User: What is the target, and what is its site like?

Reply: It is a DUF6314 domain-containing protein from Alteromonadaceae, possibly just one domain of it. The site is mostly β-strand, mixing hydrophobic and charged side chains. All structures and binding changes here are computed, and none is confirmed by measurement.

User: The target sequence is: MNSNNSTGRDLETAATSGNGSPSCLEDFVGAWQLNRQILQSSGEAFLFKGQANFTWSDSHLLYHESGLVTAPDGRALQAERTYLWRQQASGKIDVLFDDNRYFHTFSTAEPRAEHLCGDDHYVVNYVIDHWPRWESTWQVTGPRKDYKMISLYQRA

The starting minibinder is: GKIKLTLPDDDNIIAIIVEEVDDGIIRLTIIGKDDDGNEFKIKASIKGSKITPEDVTNKNVPNKNEILEKVKLILDDNIPLFLPVR

Structure prediction before any mutation:
């Protein structure tokens, strides 16, 4: 089957066989259990429990996450968000907002990126060396922002 | 990218879409349902402690001011949650 390539997505076997680290964008495909903490400088935390899905849309993966956000006081609401992920010819991975505007780029060899939005500075580190468990950590600083967002992914 | 918040326990607010956060201003769309079950949209902005409607697709939205105040309260409780929308 791997030798009989076709247009678009070819193979289930490549996406599920990673050990240690992902090798390409295709390794992210599928459903993920997502658990997240958003830690404010005050010591308060928001929690998110839900799922994320990577699905093909043309040459990009559509990333969709949804779940329940629980505030420090225990109140909850449903939240969801979409990004686009695409792989450059170089192998680097671009993450785009759902309107195709650029967000950040990382690679499996250098799994770190930055994004500036006005005076706010967003730094992400991906931890992808215990695949298929992986995580992202955002550190966000700005005049009115000081928080850390830790997202833990595992196969659903 | 936009952030969508859904309120499963609310009778009138279906969703809040955070469209933009720029220079201390939050721009959003509120999707609601009136007492007859008809859907409506309110485009609004928040600056500081004030929420201001900027466009309403249906001028006959009942309870508009109550909806705006509830949305502001919800967003005040949850403002630090999200990565940038642009």
């Amino acid at each position: 089957m791997n030798s009989n390539n076709s247009t678009g997505r070819d193979l289930e076997t490549a996406a599920t066989s990673g050990n240690g680290s992902p090798s390409c964008l295709e390794d992210f495909v599928g459903a993920w259990q997502l658990n997240r903490q958003i830690l404010q400088s005050s010591g308060e935390a928001f929690l998110f429990k839900g799922q994320a899905n990577f699905t093909w849309s043309d040459s990009h993966l559509l990333y969709h996450e949804s779940g329940l956000v629980t505030a420090p006081d225990g109140r909850a609401l449903q939240a969801e968000r979409t990004y686009l992920w695409r792989q450059q010819a170089s192998g680097k991975i671009d993450v785009l907002f759902d309107d195709n505007r650029y967000f950040h780029t990382f690679s499996t060899a250098e799994p770190r990126a930055e994004h500036l939005c006005g005076d706010d500075h967003y730094v992400v580190n991906y931890v992808i060396d215990h695949w298929p468990r992986w995580e992202s950590t955002w550190q966000v600083t700005g005049p009115r922002k000081d928080y850390k967002m830790i997202s833990l992914y595992q196969r659903a | 990218g936009k952030i969508k918040l859904t309120l499963p326990d609310d009778d009138n607010i279906i969703a809040i879409i955070v469209e933009e956060v720029d220079d201390g201003i939050i721009r959003l769309t509120i999707i609601g349902k009136d007492d007859d079950g008809n859907e409506f949209k309110i485009k609004a902005s928040i600056k500081g402690s004030k929420i201001t409607p900027e466009d309403v697709t249906n001028k006959n939205v009942p309870n508009k001011n109550e909806i705006l105040e509830k949305v502001k309260l919800i967003l005040d409780d949850n403002i630090p949650l999200f990565l940038p929308v642009r």

How do they meet?

Reply: The binder's first strand pairs with the target's, Lys4 to Glu80 and Thr6 to Gln78. Binder Leu81 rests against target Ile38 and Phe46, while binder Leu83 and Pro84 lie against target Phe103 and Tyr122.

User: Would changing lysine 4 to glutamate be expected to raise or lower binding?

Reply: Lower it sharply, most likely. Lys4 lies along target Glu80, and the variant has no reliable placement. Repulsion between neighboring carboxylates is a plausible cause.

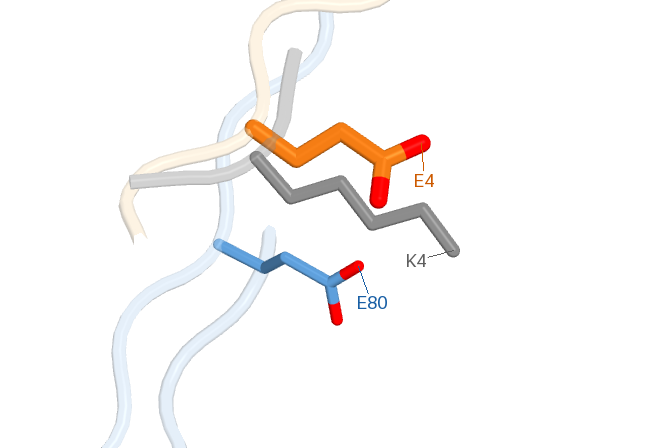
Lysine 4 to glutamate near target Glu80, with the old side chain gray, the new one orange and target residues blue. Here and below, any dashes link polar atoms that lie close in one sampled model; the discussion ignores those that don't recur across predictions.

User: Is a variant with lysine 4 to tyrosine and leucine 81 to phenylalanine predicted to bind worse?

Reply: No, about equally, by prediction. Tyr4 keeps the backbone pairing with target Glu80, so a positive charge seems dispensable. Phe81 adds target Val69 to its contacts, but binder Thr6 stops leaning on target Gln78. The starting design stays.

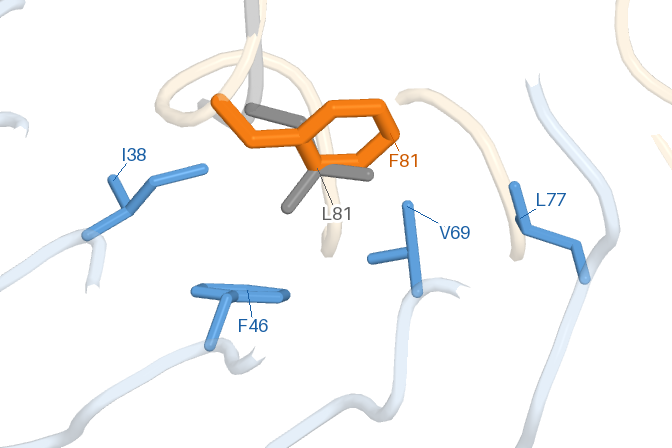
Leucine 81 to phenylalanine, with target Ile38, Phe46, Val69 and Leu77.

User: How would you classify glycine 1 to glutamate, proline 80 to serine and proline 84 to glutamine together?

Reply: As predicted to reduce affinity, with no dependable pose. Gly1 and Pro84 originally hydrogen-bond to target Arg81 through their backbones, and Pro84 nestles among target aromatics. Glutamine may suit that patch poorly, though the changes cannot be separated.

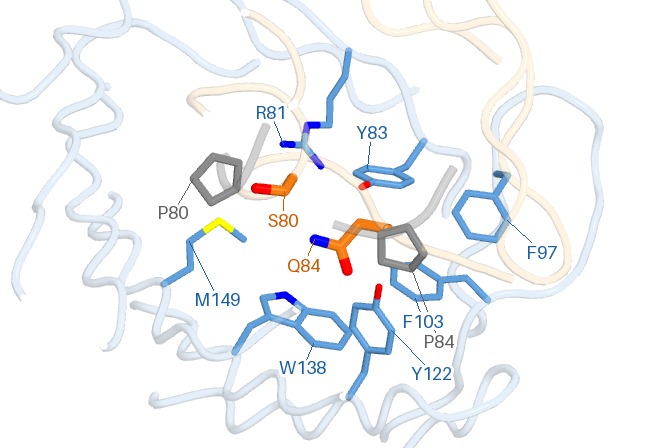
Proline 84 to glutamine and proline 80 to serine, with target Arg81, Phe97, Phe103 and Tyr122.

User: Verdict on threonine 6 to alanine?

Reply: Predicted to be detrimental. The backbone pairing with target Gln78 survives, but the side-chain contact goes, suggesting that alanine is too small.

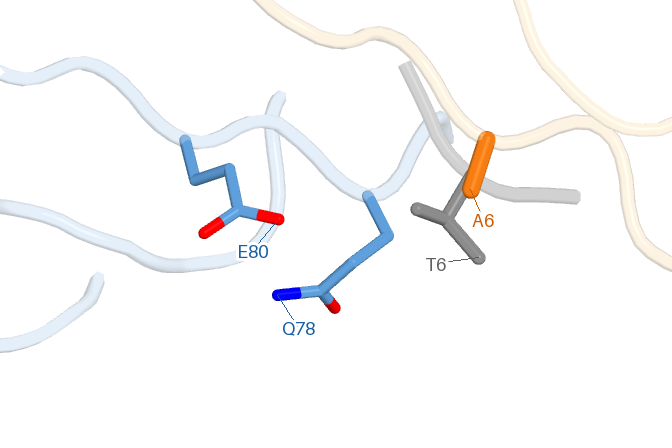
Threonine 6 to alanine, with target Gln78 and Glu80.

User: Is the valine 85 to asparagine variant expected to bind more tightly than the best design so far?

Reply: Yes, more tightly, as modelled. Valine only grazes the target, whereas Asn85 makes a backbone hydrogen bond to target Arg101, and binder Lys2 gains one to target Asp98. A polar residue seems to suit this charged edge. The change is kept.

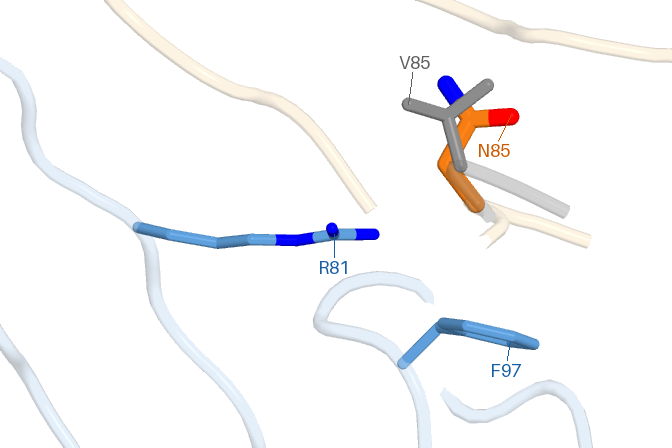
Valine 85 to asparagine, with target Arg81 and Phe97.

User: If the binder carried glycine 1 to phenylalanine, leucine 81 to phenylalanine and arginine 86 to aspartate, would its modelled binding get stronger?

Reply: No, it is predicted to weaken greatly. Phe1 reaches target Glu80, but Phe81 leaves target Phe46, and position 86 loses its backbone bond to target His115. Binder Lys2 trades its bond to target Asp98 for a probably repulsive spot near target Arg101.

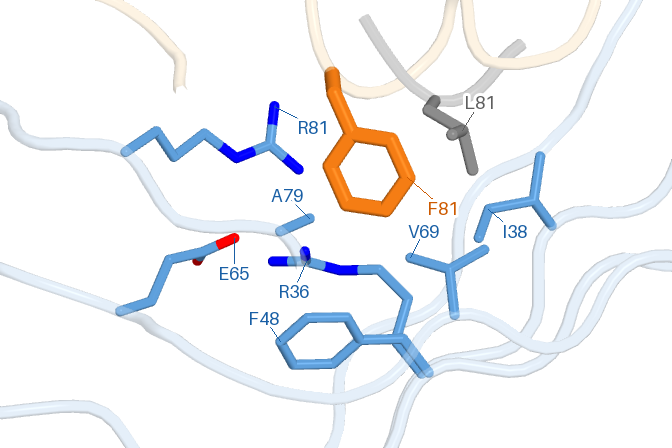
Leucine 81 to phenylalanine, with target Ile38, Phe48, Val69 and Arg81.

User: Would proline 80 to isoleucine, proline 84 to glutamate and arginine 86 to leucine be expected to raise or lower binding?

Reply: Lower it greatly, the prediction says. The binder shifts, and position 80 loses target Gln40, Phe46 and Tyr147. Glu84 leaves the aromatic patch for a salt bridge with target Lys145, and Leu86 moves to target Arg81. These new contacts apparently cannot replace the prolines' packing.

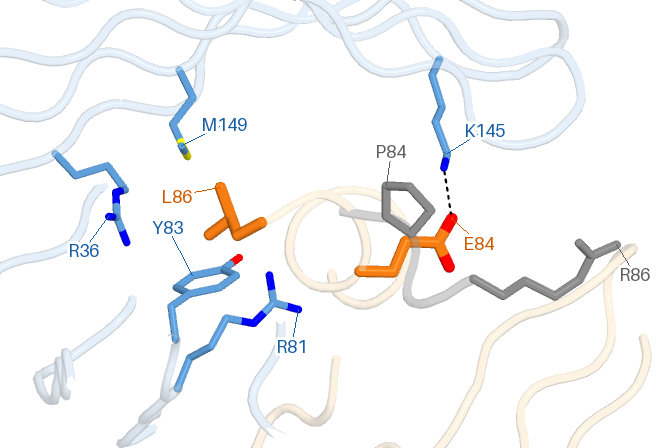
Proline 84 to glutamate and arginine 86 to leucine, with the old binder laid onto the new pose and target Arg81, Tyr83 and Lys145.

User: Is a variant with proline 80 to isoleucine, leucine 83 to glutamate and arginine 86 to glutamate expected to bind worse?

Reply: Yes, far worse in the prediction. Ile80 only skims the target, while Glu86 keeps the bond to target His115. Glu83 forms a salt bridge with target Arg81 but gives up target Tyr122 and Trp138. Placing a charge in that hydrophobic pocket may be costly.

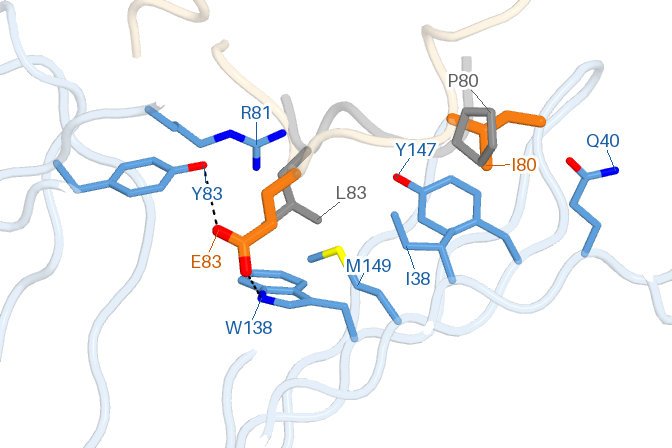
Leucine 83 to glutamate and proline 80 to isoleucine, with target Ile38, Arg81, Tyr83 and Met149.

User: How would you classify glycine 1 to glutamate, leucine 5 to methionine and proline 80 to aspartate?

Reply: Affinity-reducing, as computed. The binder moves, with Asp80 now against target Lys145 and Met5 losing target Ala79, while Glu1 contributes little contact. Binder Lys4 no longer pairs with target Glu80, which may outweigh the polar bonds gained elsewhere.

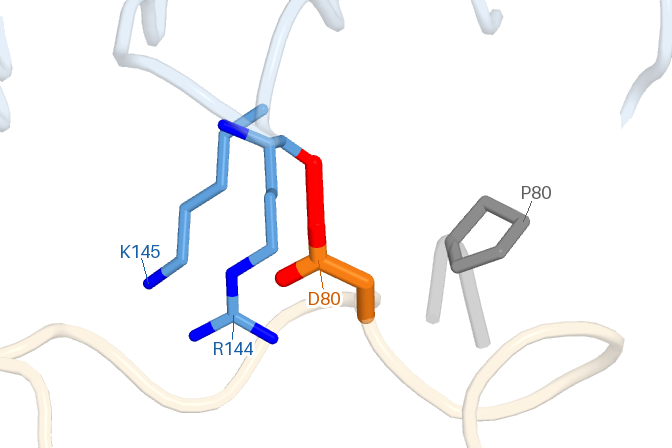
Proline 80 to aspartate, with the old binder laid onto the new pose and target Arg144 and Lys145.

User: Verdict on isoleucine 3 to glutamate, asparagine 78 to serine and proline 80 to arginine?

Reply: Predicted to be strongly detrimental, with no trustworthy placement. Asn78 has no stable contact to lose, but Ile3 lies against target Arg81 and Pro80 against target Phe46 and Tyr147. Charges may disrupt that packing.

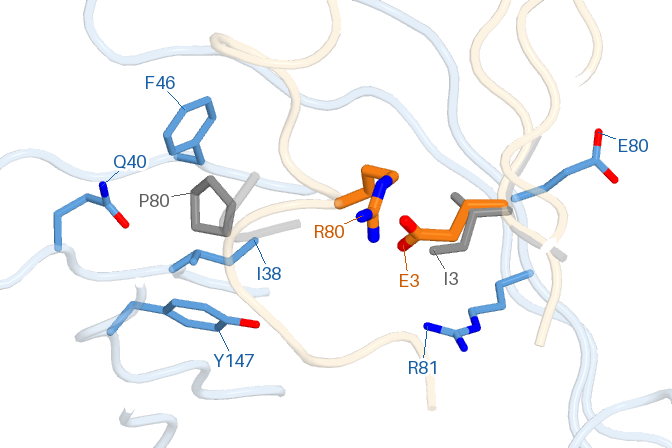
Proline 80 to arginine and isoleucine 3 to glutamate, laid onto the earlier design's pose, with target Phe46, Glu80, Arg81 and Tyr147.

User: Is a variant with lysine 4 to histidine and phenylalanine 82 to methionine predicted to bind more tightly?

Reply: No, it is expected to bind much less tightly, and its position is uncertain. Lys4 and Phe82 bond through their backbones to target Glu80 and Tyr147, respectively. The new residues could in principle do likewise, so the contacts leave this unexplained.

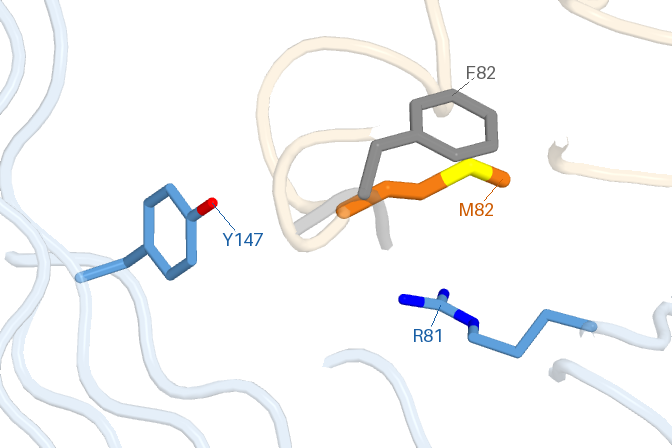
Phenylalanine 82 to methionine, with target Arg81 and Tyr147.

User: With lysine 4 to arginine, leucine 5 to glutamine and leucine 83 to glutamine, would the computed binding get stronger?

Reply: No, it is predicted to weaken severely, with no convincing pose. Arginine preserves the charge, but glutamines replace leucines that cover target Leu77 and Ala79, and Tyr122, Trp138 and Met149. Lost hydrophobic contact is a reasonable suspect.

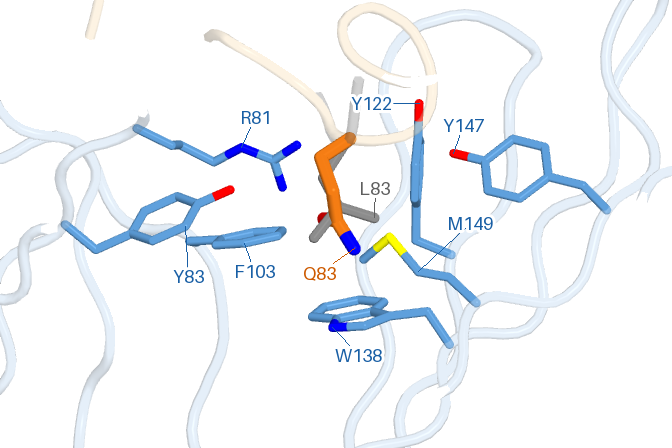
Leucine 83 to glutamine, with target Phe103, Tyr122, Trp138 and Met149.

User: Would isoleucine 3 to leucine, asparagine 78 to phenylalanine and arginine 86 to glutamine be predicted to raise or lower binding?

Reply: Raise it, most likely. Phe78 covers target Phe46, Val69, Ala71 and Leu77, a hydrophobic patch that asparagine leaves unused. Gln86 adds a hydrogen bond to target Arg101, while Leu3 sits more loosely than isoleucine. Individual credit is unclear, and all three carry forward.

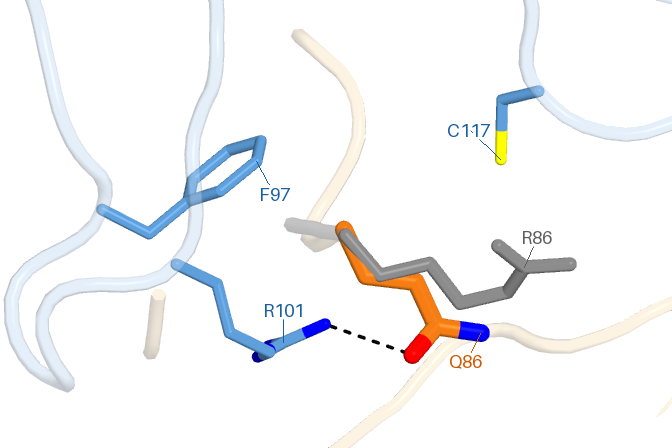
Arginine 86 to glutamine, with target Phe97, Arg101 and Cys117.

User: Is a variant with phenylalanine 82 to tyrosine, leucine 83 to proline and glutamine 86 to arginine expected to bind worse?

Reply: Yes, worse, by prediction. Tyr82 loses the backbone bond to target Tyr147, and Pro83 keeps target Phe103 but loses the rest of the pocket. Arg86 puts a positive charge beside target Arg101, possibly explaining why binder Asn85 lets go of it.

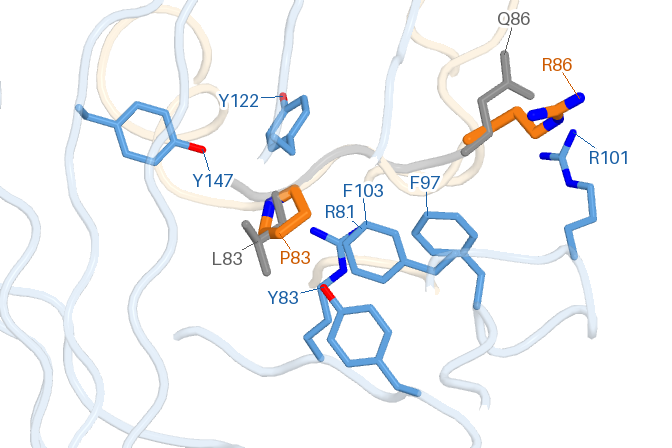
Leucine 83 to proline and glutamine 86 to arginine, with target Arg81, Arg101, Phe103 and Tyr122.

User: How would you classify aspartate 77 to glutamate, phenylalanine 78 to histidine and leucine 83 to valine?

Reply: As predicted to reduce affinity greatly. Glu77 keeps the salt bridge with target Arg75 but approaches target Asp73. His78 loses target Val69 and Ala71, and Val83 withdraws from the pocket. Thinner coverage of both hydrophobic areas may be responsible.

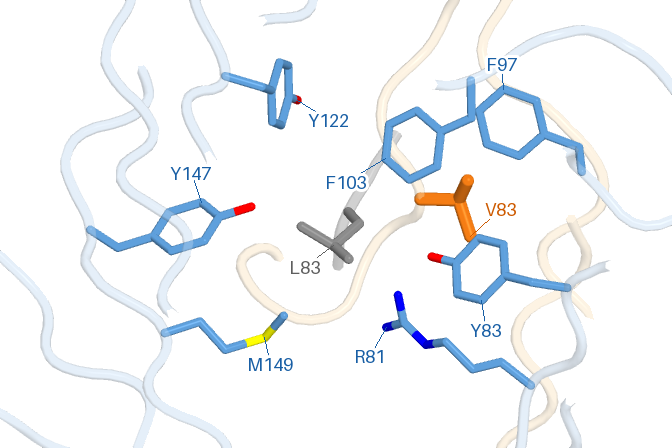
Leucine 83 to valine, with target Arg81, Phe103, Tyr122 and Met149.

User: Verdict on aspartate 77 to glutamate with leucine 83 to proline?

Reply: Predicted to be beneficial, so both are kept. Glu77 retains target Arg75 and touches target Ala71, despite nearing Asp73. Binder Leu7, Phe78 and Pro84 gain packing, yet Pro83 only brushes target Arg81 and several hydrogen bonds vanish, so the contacts explain little. Both changes also appear in poorer variants, suggesting that context matters.

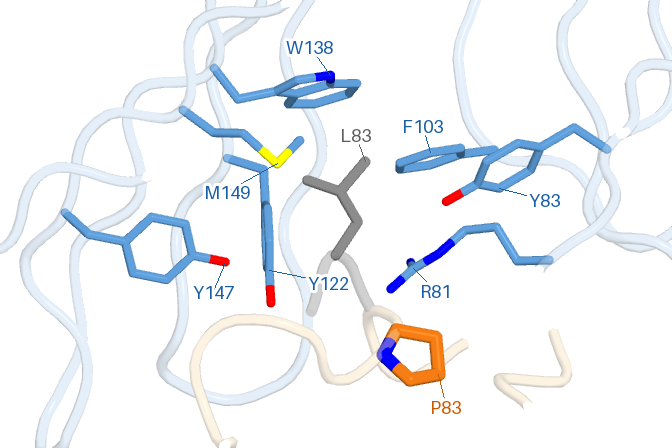
Leucine 83 to proline, with target Arg81, Phe103, Tyr122 and Trp138.

User: Is a variant with proline 8 to isoleucine, alanine 15 to serine and phenylalanine 82 to tyrosine predicted to bind more tightly than the best design so far?

Reply: Yes, more tightly, as modelled, and all three are kept. Ile8 takes over target Leu77 from binder Leu7, and the backbones of binder Gly1 and Lys2 bond to target Asp98. Tyr82 makes only light contacts and Ser15 no lasting one. Firmer anchoring around the first strand may offset Pro84's lost contacts with target Phe97 and Phe103.

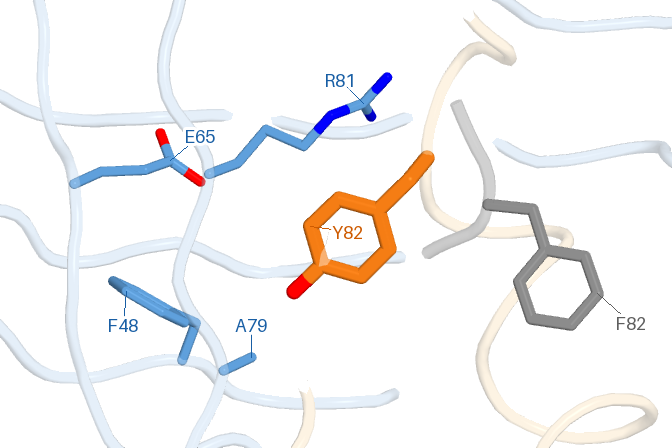
Phenylalanine 82 to tyrosine, with target Phe48, Glu65, Ala79 and Arg81.

User: Which design is best overall?

Reply: The one from that step, predicted to bind far better than the start, with a confidently modelled interface.

Its sequence is: GKLKLTLIDDDNIISIIVEEVDDGIIRLTIIGKDDDGNEFKIKASIKGSKITPEDVTNKNVPNKNEILEKVKLILDEFIPLYPPNQ

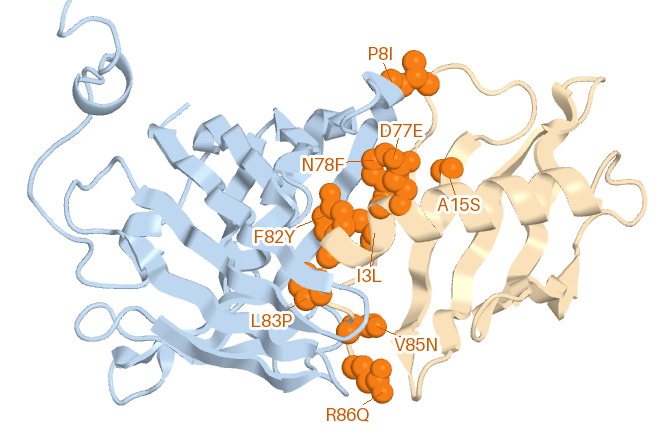
The final complex, with the target pale blue, the binder pale orange and side chains that differ from the start as orange spheres.

User: What does this target want from a binder?

Reply: The predictions favor a strand paired with target Gln78 and Glu80, with threonine rather than alanine at binder position 6. They favor hydrophobic side chains at binder positions 3, 5 and 8, along target Arg81, Ala79 and Leu77.

On the binder's helix, they favor an acid at 77 facing target Arg75, phenylalanine at 78 and leucine at 81 around target Phe46, and proline at 80. In its tail, they favor leucine or, depending on context, proline at 83, and proline at 84, against the target's aromatic patch. Neutral polar residues suit 85 and 86, near target Arg101.

They disfavor glutamate at binder position 4. Variants with polar or charged residues at 80, 83 or 84 also fare poorly, even with new salt bridges, although those changes always come with others.